Engineer: What surface of the target does this binder cover?

Analyst: It covers an exposed strand and the neighbouring loops of large ribosomal subunit protein uL14 from Haloarcula marismortui. All structures here are modelled, so every effect on binding is a prediction rather than a measurement.

Engineer: The target sequence is: MEALGADVTQGLEKGSLITCADNTGARELKVISVHGYSGTKNRHPKAGLGDKITVSVTKGTPEMRRQVLEAVVVRQRKPIRRPDGTRVKFEDNAAVIVDENEDPRGTELKGPIAREVAQRFGSVASAATMIV

The starting design, an 81-residue minibinder, is: GLYIVEFTLGELIELEVEASDTLEEVKQKILSKLPDDKYVEGNKAIVEKDGEITIIRNFMVYNKDEPNNILSYYKIIIKEQ

Here is the predicted structure of the unmutated complex.
Amino acid sequence: MEALGADVTQGLEKGSLITCADNTGARELKVISVHGYSGTKNRHPKAGLGDKITVSVTKGTPEMRRQVLEAVVVRQRKPIRRPDGTRVKFEDNAAVIVDENEDPRGTELKGPIAREVAQRFGSVASAATMIV
Amino acid sequence: GLYIVEFTLGELIELEVEASDTLEEVKQKILSKLPDDKYVEGNKAIVEKDGEITIIRNFMVYNKDEPNNILSYYKIIIKEQ
């Protein structure tokens, strides 16, 4: 996984409701857990852009609802800061559903994704329509 | 002012958009140029560098009966002084 220079403020925690930004039929996801968080004691795990999370589908097509799946965070409302001083923020918090190989389950992503996500997840980048 | 919409997958469409237009207002302007069997979803990103703000708006067009098949994308870039 490539190291990116962006400073990502992590603000998504267990129970957060976020947009599904792919064409799988899932519309809304609930964060169940955050991958790779190894603990500073007494801290709630949080996720941000480019993190892999476990989610449940809370709104979507009947076949998608209630599934527990893996996803990658592709947008966040909290700004990220790039090394050149650029700050980027999005209108919503969003993730895309992935399999165990980090390949997207859908065929196309909806809306923009952060450049940092595209650099870390090549298969996700290939399905993206706009990278900012 | 007039903003030229950059196409990624489709035809060039000229729209008159104002910096003050909301996402919904721009969405309706796009819809007015499309057949009735389409719908549009929008999203935006805000990029700030050295006090300059750039608003990048993304719109996706679908057939109403094919909600998982994106037909066209429109990208509108607005810079605020």
């Amino acid at each position: 996984m490539e190291a990116l220079g962006a400073d990502v403020t992590q603000g998504l925690e267990k129970g957060s409701l976020i947009t599904c930004a792919d064409n799988t039929g899932a519309r809304e996801l609930k964060v169940i857990s955050v991958h790779g968080y190894s603990g500073t004691k007494n801290r709630h795990p949080k996720a941000g852009l480019g993190d892999k999370i476990t989610v449940s589908v809370t709104k979507g097509t009947p076949e998608m609802r209630r599934q527990v799946l893996e996803a990658v965070v592709v947008r966040q409302r909290k700004p990220i800061r790039r090394p050149d001083g650029t700050r980027v923020k999005f209108e919503d918090n969003a993730a895309v559903i992935v399999d165990e190989n980090e390949d997207p389950r859908g065929t196309e992503l909806k809306g923009p994704i952060a450049r940092e996500v595209a650099q870390r997840f090549g298969s996700v980048a290939s399905a993206a329509t706009m990278i900012v | 002012g007039l903003y030229i919409v950059e196409f990624t997958l489709g035809e060039l469409i000229e729209l008159e958009v104002e910096a003050s237009d909301t996402l919904e207002e721009v969405k309706q302007k796009i819809l007015s140029k499309l057949p009735d069997d389409k719908y549009v979803e929008g999203n935006k990103a805000i990029v700030e560098k050295d006090g300059e703000i750039t608003i990048i708006r993304n719109f996706m067009v679908y057939n109403k009966d094919e909600p998982n098949n994106i037909l066209s994308y429109y990208k509108i870039i607005i810079k605020e002084q």

What does K44P do in the binder's third strand?

Analyst: The mutant ranks worse than the start. Binder K44 pairs backbone to backbone with target E91 and rests against it. With proline, no reliable bound arrangement emerges. Proline lacks an amide hydrogen and restricts the backbone, so it probably disrupts that strand pairing.

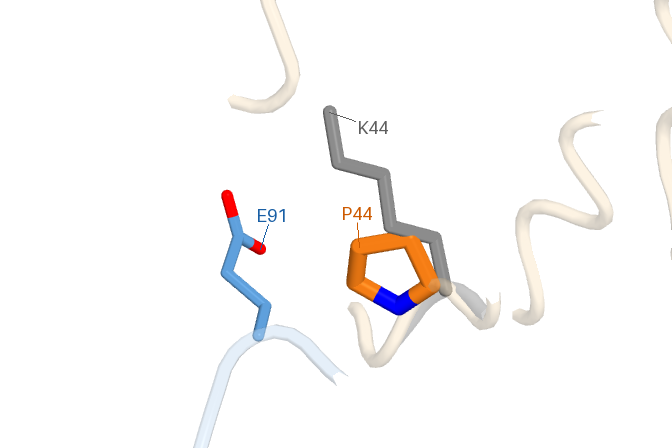
K44P beside target E91, with the old side chain gray, the new one orange and target residues blue. In every panel, a dashed line is a polar contact in that particular model; the description keeps to bonds found in a majority of the models.

Engineer: How about E48Y, further along that strand?

Analyst: Computed binding is about unchanged. Both residues make a backbone hydrogen bond with target R87, and tyrosine also lies against target R87 and K89. New hydrogen bonds appear elsewhere too, but the additions bring no clear benefit, and the start remains the running best.

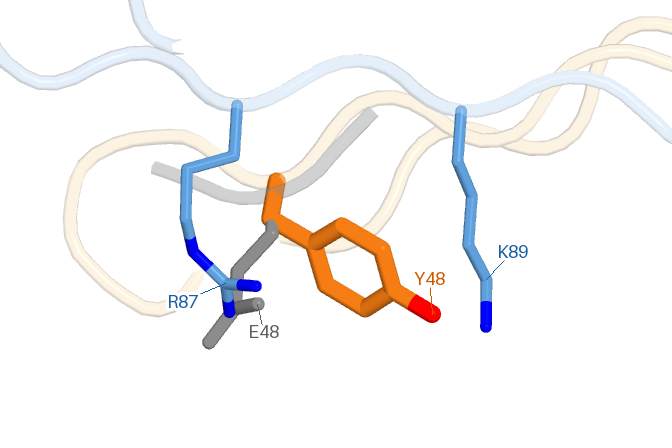
E48Y with target R87 and K89.

Engineer: And V47I, next door?

Analyst: It ranks level with the start. Valine and isoleucine both touch target V88, and both are branched, hydrophobic residues suited to strands. The extra carbon seems to add little, so valine stays.

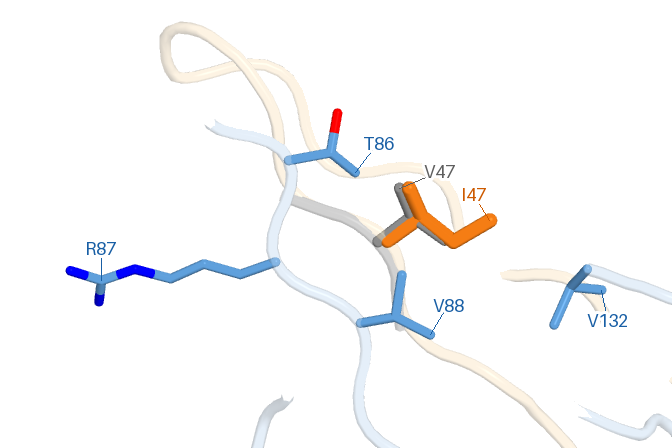
V47I with target T86, R87, V88 and V132.

Engineer: What happens with I56G, in the fourth strand?

Analyst: Computed binding goes down sharply. Binder I56 sits against target M130 and V132, whereas the glycine mutant cannot be placed on the target with confidence. Removing the side chain probably uncovers that hydrophobic patch, and glycine's flexibility may also loosen the strand. The edit is dropped.

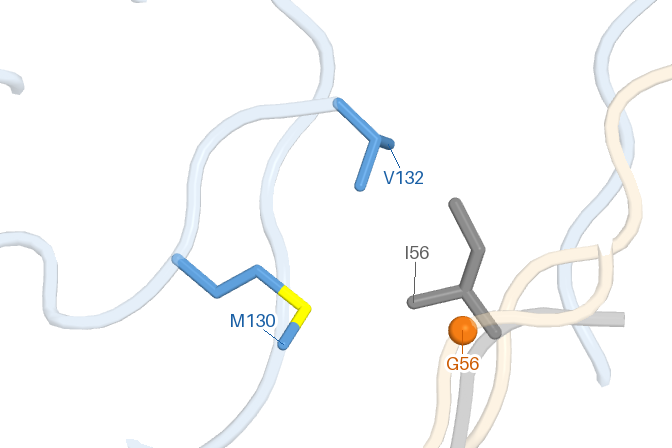
I56G with target M130 and V132.

Engineer: Back in the third strand, how does K49N fare?

Analyst: It is expected neither to help nor to hurt. Binder K49 forms a salt bridge with target D84 and touches target T86. Asparagine loses the bridge but keeps the T86 contact and adds a hydrogen bond there. One polar interaction may offset the other, and the running best keeps lysine.

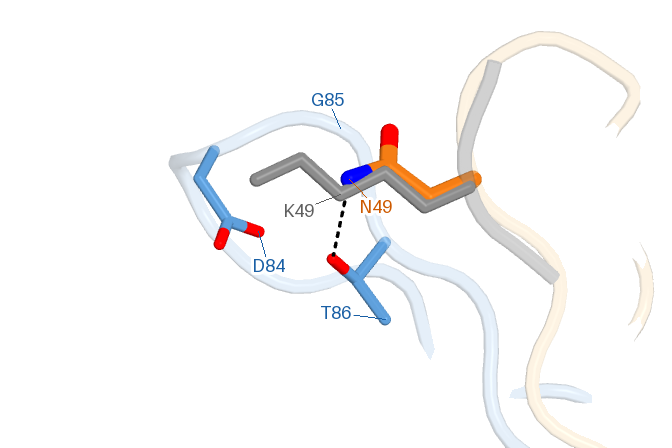
K49N with target D84, G85 and T86.

Engineer: What about N58M, in the fourth strand?

Analyst: This mutant comes out far ahead in the prediction and becomes the running best. Binder N58 touches target P112 and M130; methionine keeps both and also reaches target G111 and T129. A flexible, nonpolar side chain plausibly fits these loops better than an amide, which is costly to shield from water. Elsewhere, binder K44 trades a hydrogen bond for a salt bridge with target E91, which may contribute.

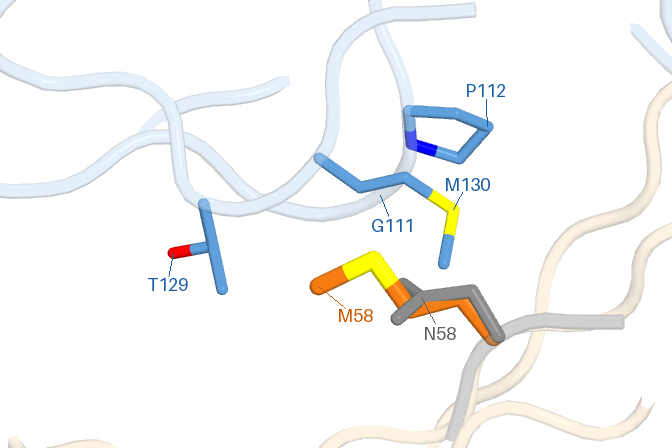
N58M with target G111, P112, T129 and M130.

Engineer: With M58 in place, what does K75I do in the fifth strand?

Analyst: It ranks better and is carried forward. Both residues contact target M130, so the likely difference is chemical: isoleucine offers that methionine a nonpolar neighbour with no charge to accommodate. The gain comes even though binder N68 loses a backbone hydrogen bond with target N23.

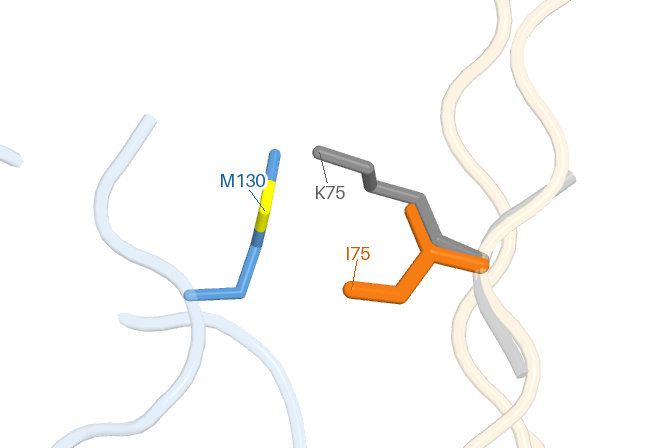
K75I with target M130.

Engineer: And N68D, in a binder loop?

Analyst: The prediction puts it about even with the running best. Asparagine leans on target N23, while aspartate instead forms a salt bridge with target K110. The charge pair may only repay the lost contact and the cost of shedding water. The binder keeps N68.

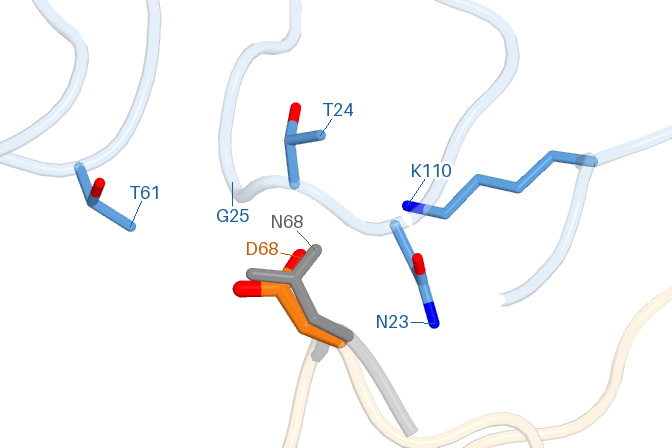
N68D with target N23, T24, G25, T61 and K110.

Engineer: How does M58T compare?

Analyst: It comes out behind in the prediction. In the running best, binder M58 touches target G111, P112 and T129, while threonine touches target P112 and M130. Like asparagine, threonine is shorter and more polar than methionine, and it probably fills this site less well. Methionine stays.

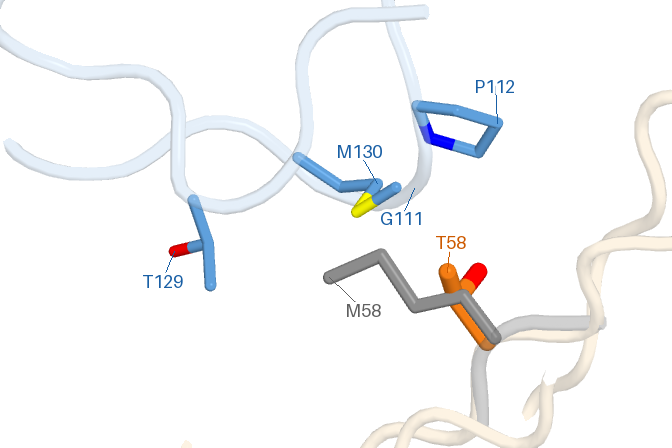
M58T with target G111, P112, T129 and M130.

Engineer: What does K44H do in the third strand?

Analyst: Computed binding goes down, so lysine is retained. Histidine preserves the backbone pairing with target E91, but a hydrogen bond replaces lysine's salt bridge. Being mostly uncharged, histidine is presumably a poorer partner for that glutamate.

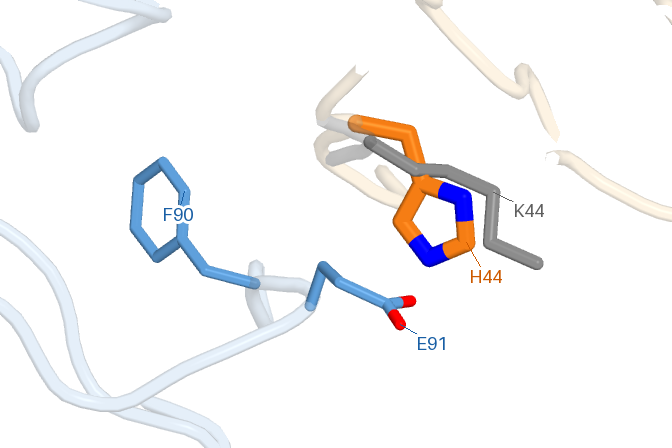
K44H with target F90 and E91.

Engineer: How about I56W, in the fourth strand?

Analyst: Computed binding goes up, and W56 joins M58 and I75 in the running best. Tryptophan meets the same target residues as isoleucine, M130 and V132, while binder M58 loses its contact with target P112. The broad ring may cover the hydrophobic patch more fully, though the contacts alone don't explain the gain.

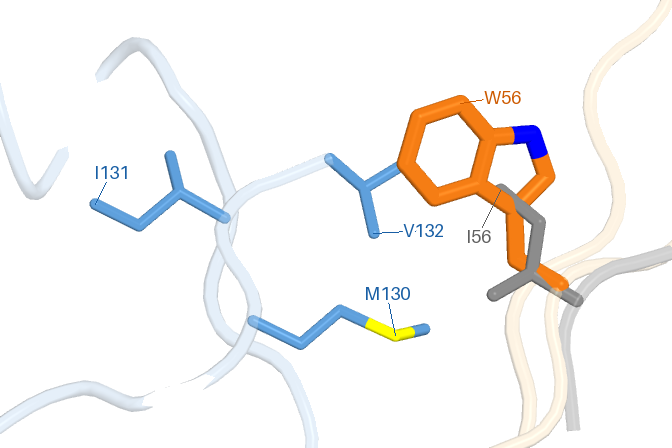
I56W with target M130, I131 and V132.

Engineer: And W56Y at that same position?

Analyst: The two rank about equally. Tyrosine also lies against target M130 and V132, which suggests that either aromatic ring can cover them. Elsewhere, binder Y62 gains a hydrogen bond to target K110, while binder N68 lets go of target K110 and N23. Tryptophan remains.

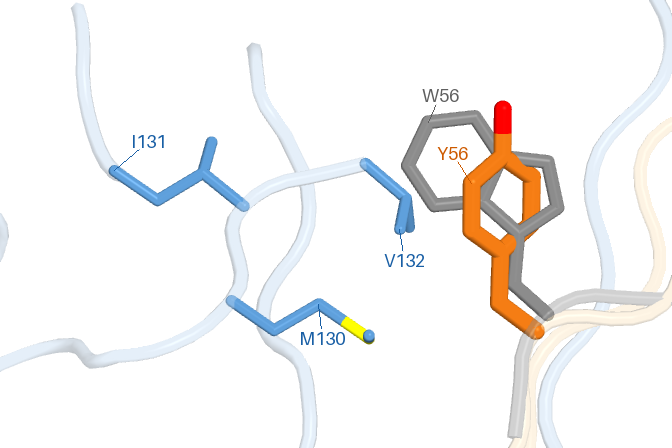
W56Y with target M130, I131 and V132.

Engineer: What does K44H do now that the binder carries W56?

Analyst: It is again expected to hurt, and is not kept. The backbone pairing with target E91 survives, but the salt bridge goes, this time with no hydrogen bond in its place. Neighbouring binder N43 also loses its contacts with target R75 and D92. The same result in both backgrounds suggests that lysine's charge or reach matters.

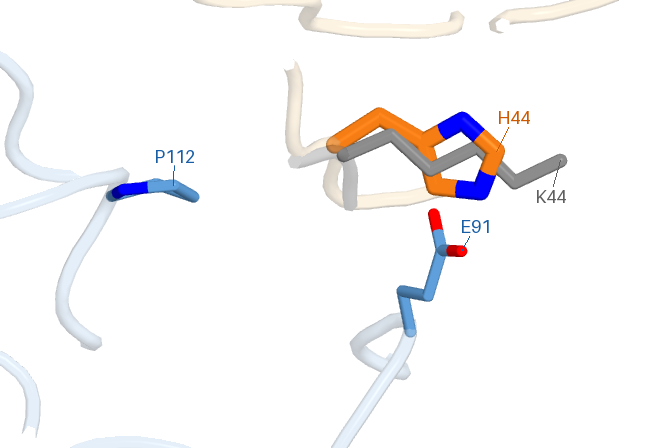
K44H with target E91 and P112.

Engineer: How does I46V fare in the third strand?

Analyst: Computed binding holds roughly steady, so isoleucine stays. Either residue pairs its backbone with target K89 and rests against it, so the extra carbon appears dispensable. Binder I75 loses touch with target M130 in this model, without an evident penalty.

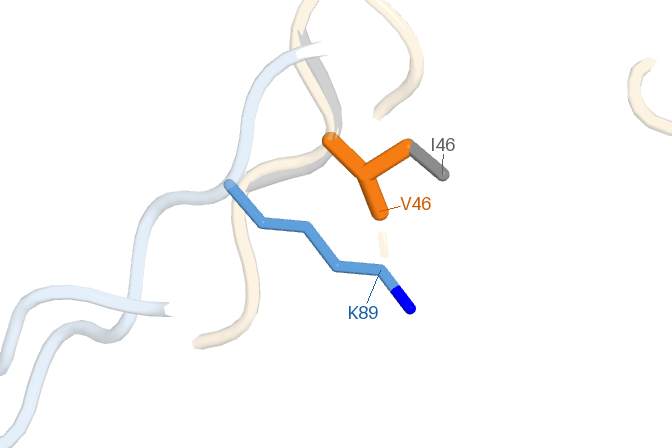
I46V with target K89.

Engineer: Which design ranks best overall?

Analyst: The one carrying N58M, K75I and I56W. It ranks far better than the start, with moderate confidence in its predicted interface.

Its sequence is: GLYIVEFTLGELIELEVEASDTLEEVKQKILSKLPDDKYVEGNKAIVEKDGEITIWRMFMVYNKDEPNNILSYYIIIIKEQ

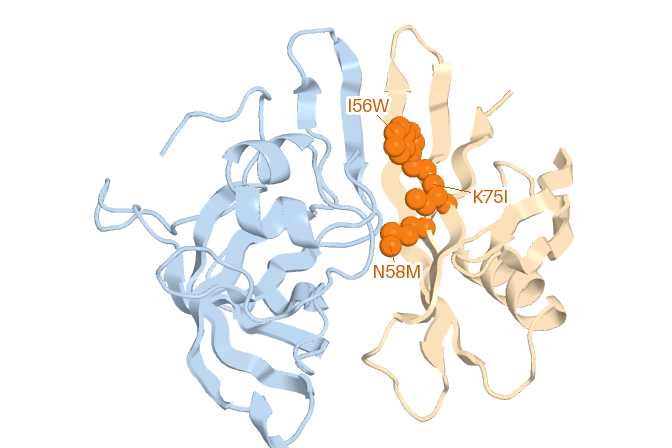
The whole final complex, with the target pale blue, the binder pale orange and the side chains changed by I56W, N58M and K75I as orange spheres.

Engineer: So what does this target want from a binder?

Analyst: The predictions favor a paired strand beside a hydrophobic cluster. Binder positions 44, 46 and 48 make backbone hydrogen bonds with target E91, K89 and R87, respectively. Lysine is preferred at binder position 44, where it can also form a salt bridge. The edits tried at binder positions 46 through 49 and 68 make little difference, even when they add contacts.

The predicted gains come around target M130. They favor a large aromatic residue, tryptophan or tyrosine, at binder position 56, over target M130 and V132. At binder position 58 they favor methionine, long and nonpolar, reaching target G111 and T129, and at binder position 75, isoleucine over lysine. In the binder, they argue against proline or histidine at 44, glycine at 56, and short polar side chains at 58.